# Mutating a nanobody against a bacterial peptidyl-prolyl isomerase

The target is a bacterial peptidyl-prolyl cis-trans isomerase.

Target sequence: MGKAIQFEDLRPGNGPTAERGHTVTIRYTGFLNRGDKFQENITATFRLGSREVIPGLAYGVEGMRVGGLRRVRVGPHLAYGAAGVPGLIPPNAVLIFEVELLETEEP

Starting nanobody, numbered sequentially rather than by an antibody scheme: QVQLQESGGGLVQAGGSLRLSCAASGRTFSDFSMGWFRQAPGKEREFVAAISWNGGSTYDADSVKGRFAISRDNAKNTVYLQMNSLKPEDTAVYYCAAVILIPRGSGLEAFKYWGQGTQVTVSS

Folding the sequences together gives this model.
Amino acid sequence: MGKAIQFEDLRPGNGPTAERGHTVTIRYTGFLNRGDKFQENITATFRLGSREVIPGLAYGVEGMRVGGLRRVRVGPHLAYGAAGVPGLIPPNAVLIFEVELLETEEP
Amino acid sequence: QVQLQESGGGLVQAGGSLRLSCAASGRTFSDFSMGWFRQAPGKEREFVAAISWNGGSTYDADSVKGRFAISRDNAKNTVYLQMNSLKPEDTAVYYCAAVILIPRGSGLEAFKYWGQGTQVTVSS
């Protein structure tokens, strides 16, 4: 029973599945646990399995299908930990992402 | 690929004011949350202030609270630091920095893009 990440498909998607090694493009909105947005409707492209992004978000994107929308709850150890980000992410913050998978591309 | 350029530094008498500007280019500025940092000779770079991507929230370090104010103008791709009631202890190189909040790294390391810095010298 993993305590560091939880996710729920809000819309399952019909396209190709995102897998480790793929380059994915997502659109996401990020929330603090209280519900305050810290970013909204950001498009990002990265390789799943790389060290480009916080692990909890990467784990949450794995297995999504293109066109899907997923809510991902990320514990602090898979995000920004005790240090947080000064002025932006509190220490030990749980983060919630709503993620739409726009594209996935094999290596 | 965002480039940050600070301006507005200089020499000012204690009790005076300066306004620093940081111009951004290369990528959509409204994607970034922004911060100001400073480094005095022989000291570690320290956090001064941060502002969220839409300007909706700000945070000031205790050492400058009530004296400095961060703001942003997304139409001009610029973040500002209004510095009032300056003290000799505020003498430092001031750096503008930017973050989008999914890259790895916490604390200072979360800020992936940095300007070259602008010198502020407060004479007593």
């Amino acid at each position: 029973m993993g305590k560091a990440i939880q996710f729920e498909d809000l819309r399952p998607g019909n396209g190709p599945t995102a897998e480790r090694g793929h380059t994915v493009t997502i659109r996401y909105t990020g929330f603090l646990n209280r519900g305050d947005k810290f970013q909204e409707n950001i498009t990002a492209t990265f390789r799943l399995g790389s060290r480009e992004v916080i692990p909890g978000l990467a784990y949450g994107v794995e297995g999504m299908r293109v066109g899907g929308l997923r809510r991902v709850r990320v514990g602090p150890h898979l995000a920004y930990g005790a240090a947080g980000v000064p002025g932006l992410i509190p220490p030990n913050a749980v983060l919630i992402f709503e993620v739409e998978l726009l594209e996935t591309e094999e290596p | 690929q965002v480039q940050l350029q600070e301006s507005g530094g200089g020499l000012v008498q204690a009790g005076g004011s300066l306004r620093l500007s940081c111009a951004a280019s290369g990528r959509t500025f409204s994607d970034f949350s922004m911060g100001w940092f400073r480094q005095a000779p022989g000291k570690e770079r320290e956090f001064v202030a941060a502002i969220s991507w839409n300007g909706g929230s700000t945070y000031d370090a205790d050492s400058v609270k009530g004296r400095f104010a961060i703001s942003r103008d997304n139409a001009k791709n610029t973040v500002y630091l209004q510095m009032n009631s300056l003290k000799p202890e505020d003498t430092a190189v001031y750096y503008c920095a930017a973050v989008i909040l999914i890259p790895r790294g916490s604390g200072l390391e979360a800020f992936k893009y940095w300007g070259q810095g602008t010198q502020v010298t407060v004479s007593s």

All structures and binding outcomes here are computed predictions, not laboratory measurements.

1. So here's the deal with glycine in place of the binder's Asp31, in CDR1: it is predicted to bind worse than the starting design. Aspartate rests against target Ile42 and hydrogen-bonds through its backbone to target Gln39, while glycine holds no lasting contact. Some CDR3 packing also disappears, suggesting that a more flexible CDR1 unsettles its neighbor.

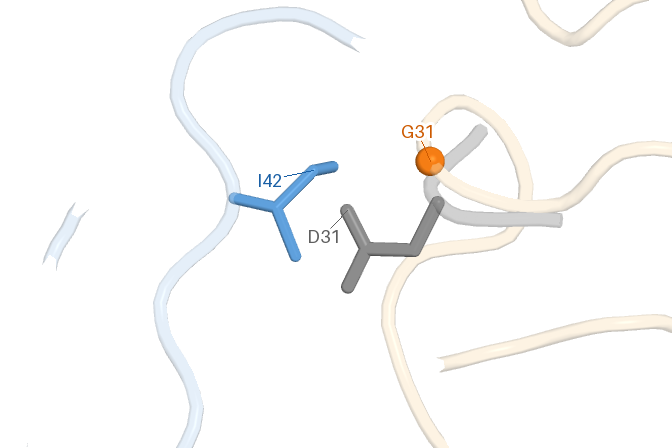
Glycine in place of Asp31 near target Ile42, with the old side chain gray, the new residue orange and the target blue. These views use one predicted model apiece and draw its polar contacts as dashes; the discussion ignores those that don't recur across predictions.

2. The design with isoleucine in place of Arg104, in CDR3, looks like a worse predicted binder than the current lead, still the starting sequence. Arginine lies against the target's Arg51, Val53 and Pro55, despite sharing Arg51's positive charge. Isoleucine contacts target Arg51 and Glu52 but gives up Val53 and Pro55, which may cost more than removing the repulsion saves.

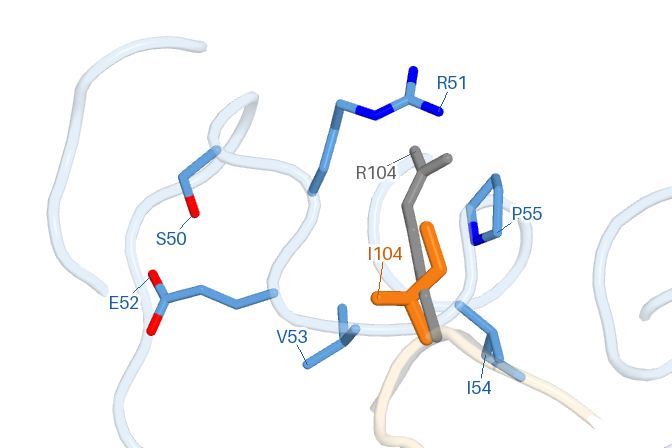
Isoleucine in place of Arg104, beside the target stretch from Ser50 to Pro55.

3. Computationally, the binder carrying threonine in place of Arg104 binds less well than the current lead. This short side chain reaches the target's Glu52 and Val53, but loses the packing with Arg51 and Pro55 and the hydrogen bond to Val53's backbone. Like isoleucine, it may be too small to span this surface.

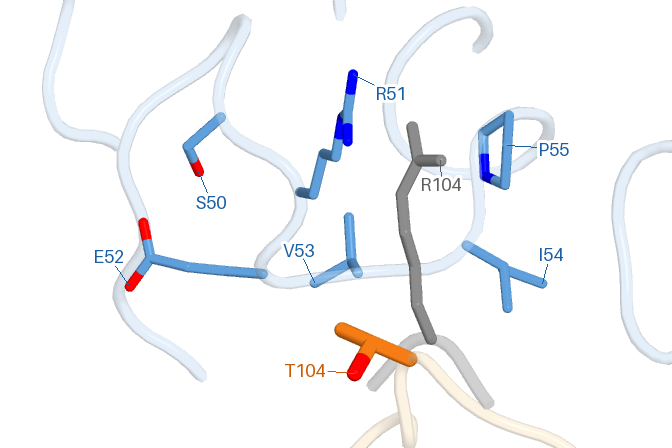
Threonine in place of Arg104, with target residues including Arg51, Glu52, Val53 and Pro55.

4. In this model, tyrosine in place of Phe111, in CDR3, appears to leave the binder better at binding the target. The ring stays against target Val85 and trades contact with Leu88 for Pro86. It also gains a hydrogen bond to that proline's backbone, presumably through the added hydroxyl, which could explain the improvement. The mutation is carried forward.

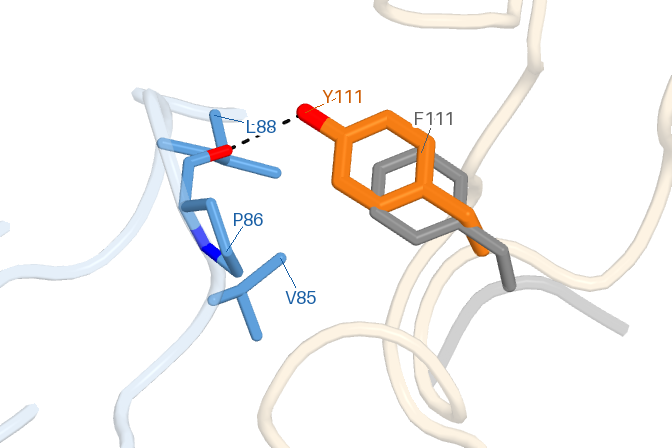
Tyrosine in place of Phe111, with target Val85, Pro86 and Leu88.

5. Here's the deal with asparagine in place of Ile100, in CDR3: predicted binding is worse than the current lead's. Isoleucine sits against target Ile42, whereas asparagine only grazes the target's Tyr28, Gln39 and Ile42. Binder Leu101 also loses its backbone hydrogen bond to target Tyr28 and its packing with Tyr80. The amide seems to sacrifice a nonpolar contact without finding a steady polar partner.

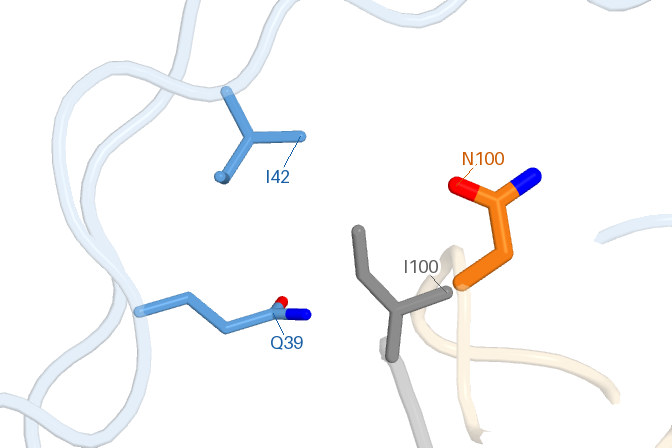
Asparagine in place of Ile100, with target Gln39 and Ile42.

6. The design with asparagine in place of Pro103, in CDR3, looks like a better binder than the current lead in the prediction. Both residues make the same backbone hydrogen bond to target Tyr80, so local contacts don't explain the gain. Elsewhere, binder Asp31 gains a backbone bond to target Gln39 and binder Tyr111 meets target Leu88, while the binder's Ile100 and Leu101 shed contacts. Removing proline's rigid ring may let the loop resettle. Asn103 joins Tyr111 in the lead.

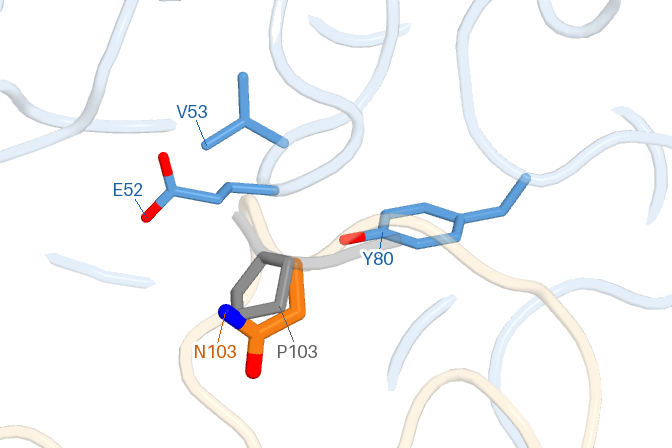
Asparagine in place of Pro103, with target Glu52, Val53 and Tyr80.

7. Computationally, the binder with leucine in place of Gly105, in CDR3, binds far worse than the current lead. Either residue merely brushes target Tyr80, and binder Tyr111 even gains packing with target Pro86, so contacts don't account for the drop. Perhaps the loop needs a backbone shape that glycine adopts more easily.

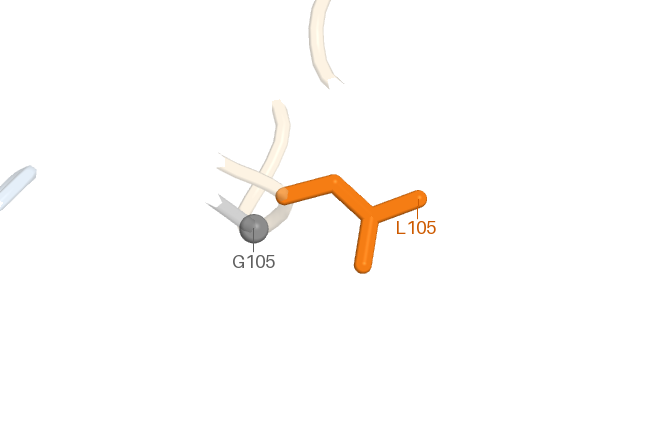
Leucine in place of Gly105, with no target residue close enough to draw.

8. In this model, methionine in place of Tyr59, in CDR2, leaves binding no better or worse. Both side chains lie against target Gly87, suggesting that this contact doesn't require an aromatic ring. The current lead keeps tyrosine.

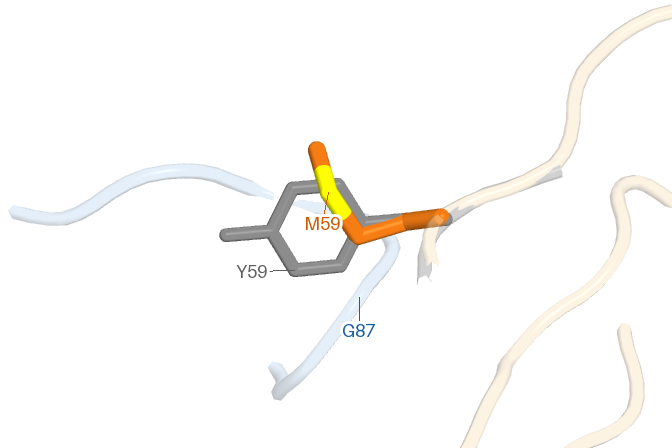
Methionine in place of Tyr59, with target Gly87.

9. So here's the deal with asparagine in place of Ile100, now in a binder carrying Asn103: it is predicted to bind better than the current lead. Isoleucine only skims the target in this background, while asparagine hydrogen-bonds to the target's Tyr28 and Gln39. This design differs from design 5 only at position 103, so replacing proline plausibly lets the amide reach its partners. Asn100 is carried forward.

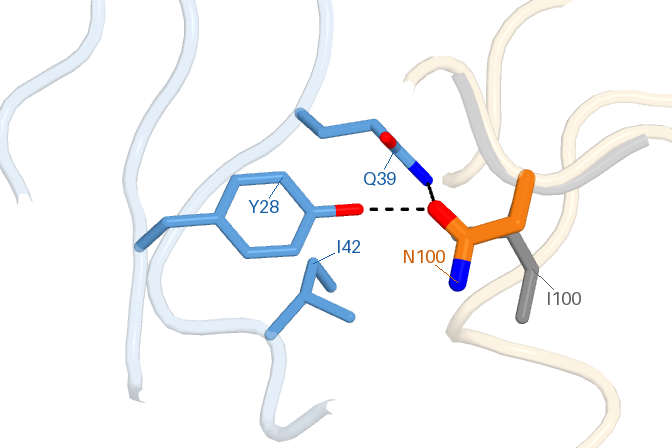
Asparagine in place of Ile100, with target Tyr28, Gln39 and Ile42.

10. The design with asparagine in place of Tyr111 looks like a far worse predicted binder than the current lead. Tyrosine covers the target's Val85 and Leu88 and bonds to the backbone of Pro86, but asparagine keeps none of this. Binder Ala110 also leaves target Tyr80. A polar group apparently offers little here without a ring to cover the nonpolar surface.

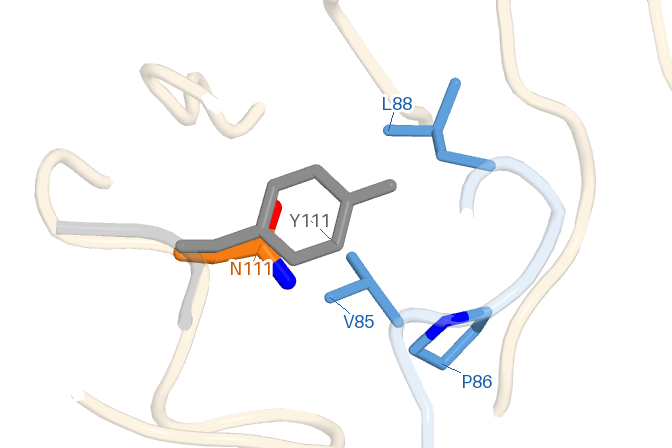
Asparagine in place of Tyr111, with target Val85, Pro86 and Leu88.

11. Computationally, the binder carrying tryptophan in place of Leu101, in CDR3, binds much less well than the current lead. Leucine nestles among the target's Phe38, Gln39, Val85, Leu88 and Ile89. Tryptophan keeps these neighbors and adds packing, but loses the backbone hydrogen bonds to target Gln39 and Tyr80. Binder Asn100 loses its hydrogen bonds too. The bulky ring probably pushes the loop out of alignment.

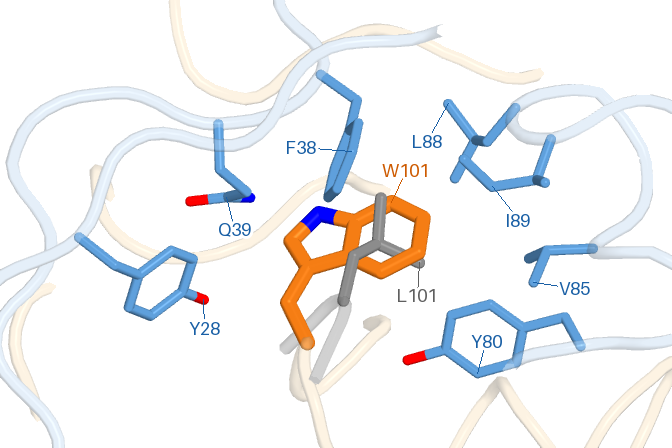
Tryptophan in place of Leu101, with target residues including Phe38, Gln39, Tyr80 and Leu88.

12. In this model, phenylalanine in place of the binder's Arg104 appears to leave binding about the same, and arginine stays. The ring preserves packing with the target's Arg51, Val53 and Pro55, and the backbone bond to Glu52 remains. Although isoleucine and threonine were tested in an earlier background, the comparison suggests that covering this patch matters more than charge.

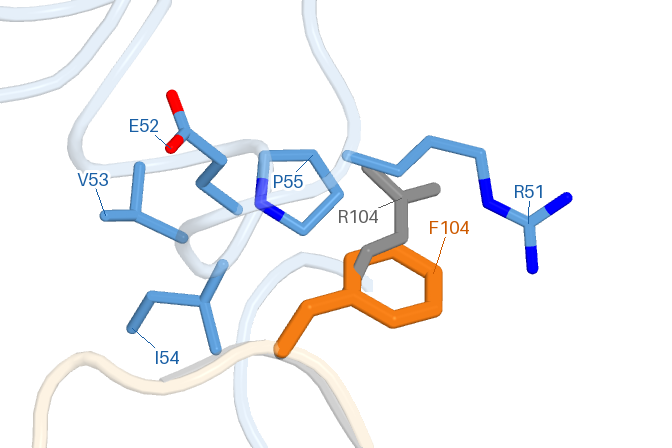
Phenylalanine in place of Arg104, beside the target stretch from Arg51 to Pro55.

13. Here's the deal with leucine in place of Ile102, in CDR3: it is expected to bind worse than the current lead. Isoleucine fits a pocket lined by the target's Tyr28, Val53, Leu57 and Phe97. Leucine retains the backbone hydrogen bonds but exchanges target Phe97 for Ala44 and Phe46. The side chains are the same size, so branching likely makes the difference.

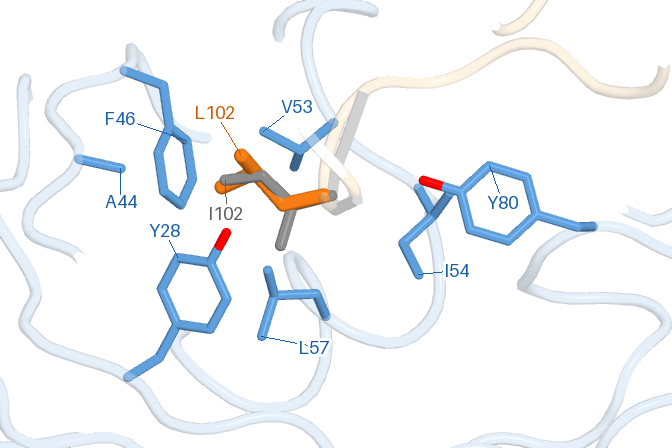
Leucine in place of Ile102, with target residues including Tyr28, Ala44, Phe46, Val53 and Leu57.

14. The design with glutamine in place of Asp31 looks neither better nor worse than the current lead in predicted binding, so aspartate remains. Both residues touch target Ile42 and bond through their backbone to Gln39, though binder Trp53 loses contact with target Lys37. Taken with the glycine result, this suggests that having a side chain here matters more than its negative charge.

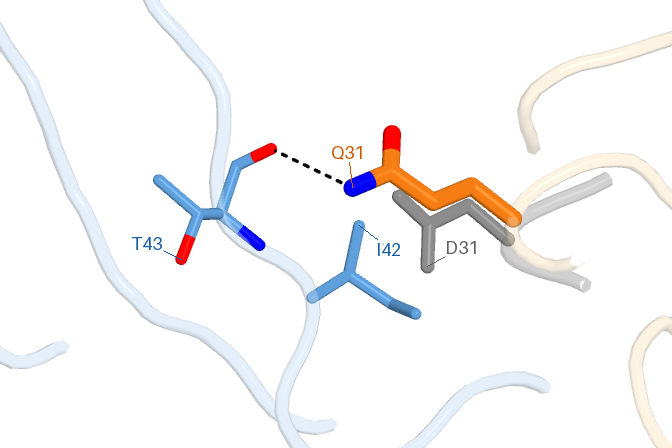
Glutamine in place of Asp31, with target Ile42 and Thr43.

15. Computationally, the binder with glycine in place of Ser106, in CDR3, binds comparably to the current lead. Serine leans on target Tyr80, while glycine makes only glancing contact with the target's Tyr80, Ala83 and Gly84. Binder Ala110 also loses its packing with that tyrosine, so these contacts seem to contribute little. Serine is retained.

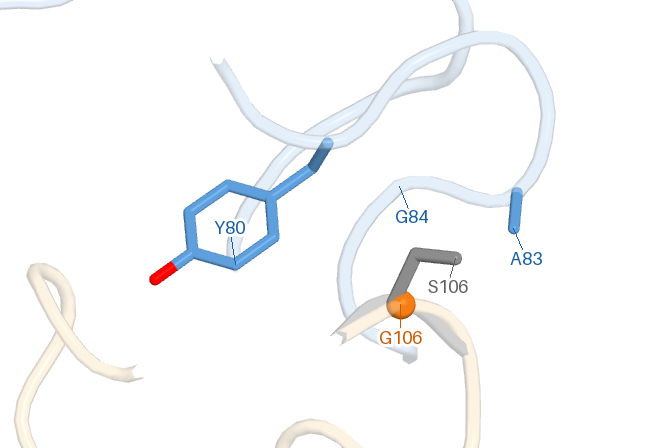
Glycine in place of Ser106, with target Tyr80, Ala83 and Gly84.

16. In this model, leucine in place of Ser33, in CDR1, appears to weaken binding, and the current lead stands. Leucine keeps serine's contact with target Leu88 and adds Gln39. However, binder Leu101 stops packing against that glutamine, and binder Asn100 loses its bond to target Tyr28. The larger side chain may crowd CDR3.

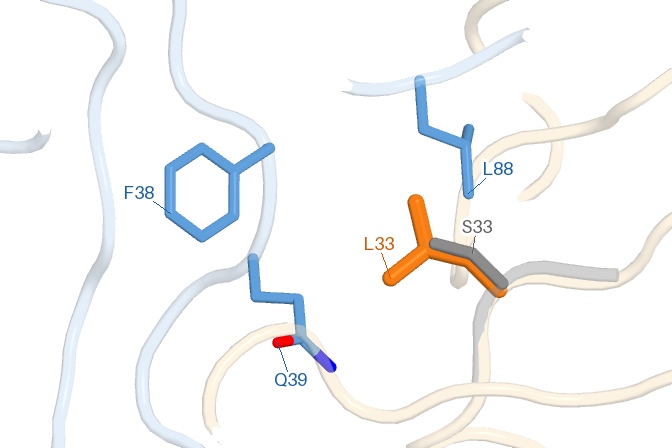
Leucine in place of Ser33, with target Phe38, Gln39 and Leu88.

The best design overall is design 9, with asparagine in place of both Ile100 and Pro103, and tyrosine in place of Phe111. It is predicted to bind far better than the starting nanobody, and its interface is modelled with confidence.

Final sequence: QVQLQESGGGLVQAGGSLRLSCAASGRTFSDFSMGWFRQAPGKEREFVAAISWNGGSTYDADSVKGRFAISRDNAKNTVYLQMNSLKPEDTAVYYCAAVNLINRGSGLEAYKYWGQGTQVTVSS

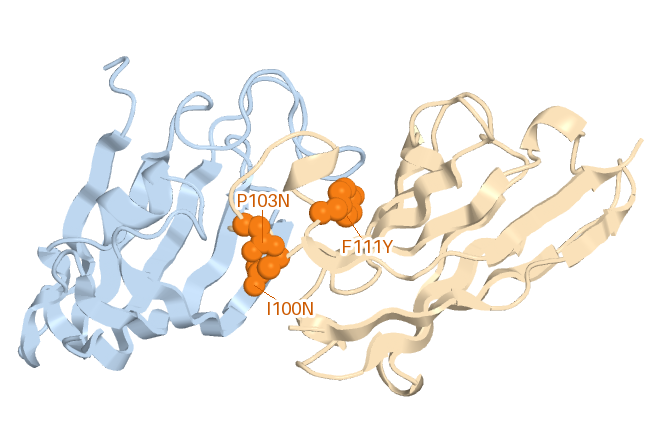
The final complex, with the target pale blue, the binder pale orange and the mutated side chains as orange spheres.

Against this target, the predictions favor an interface carried by the binder's CDR3. They prefer leucine at 101 and isoleucine at 102, fitting nonpolar pockets while their backbones bond to the target's Gln39, Ile54 and Tyr80. Tyrosine suits position 111, combining a ring against target Val85 and Leu88 with a hydrogen bond to Pro86. Asparagine at 100 helps when paired with asparagine at 103, and position 104 does best with a side chain large enough to reach target Pro55, such as arginine or phenylalanine.

Binder positions 31, 59 and 106 tolerate some change. The predictions argue against glycine at 31, extra bulk at 33, 101 or 105, altered branching at 102, shorter side chains at 104 or 111, and asparagine at 100 while proline remains at 103.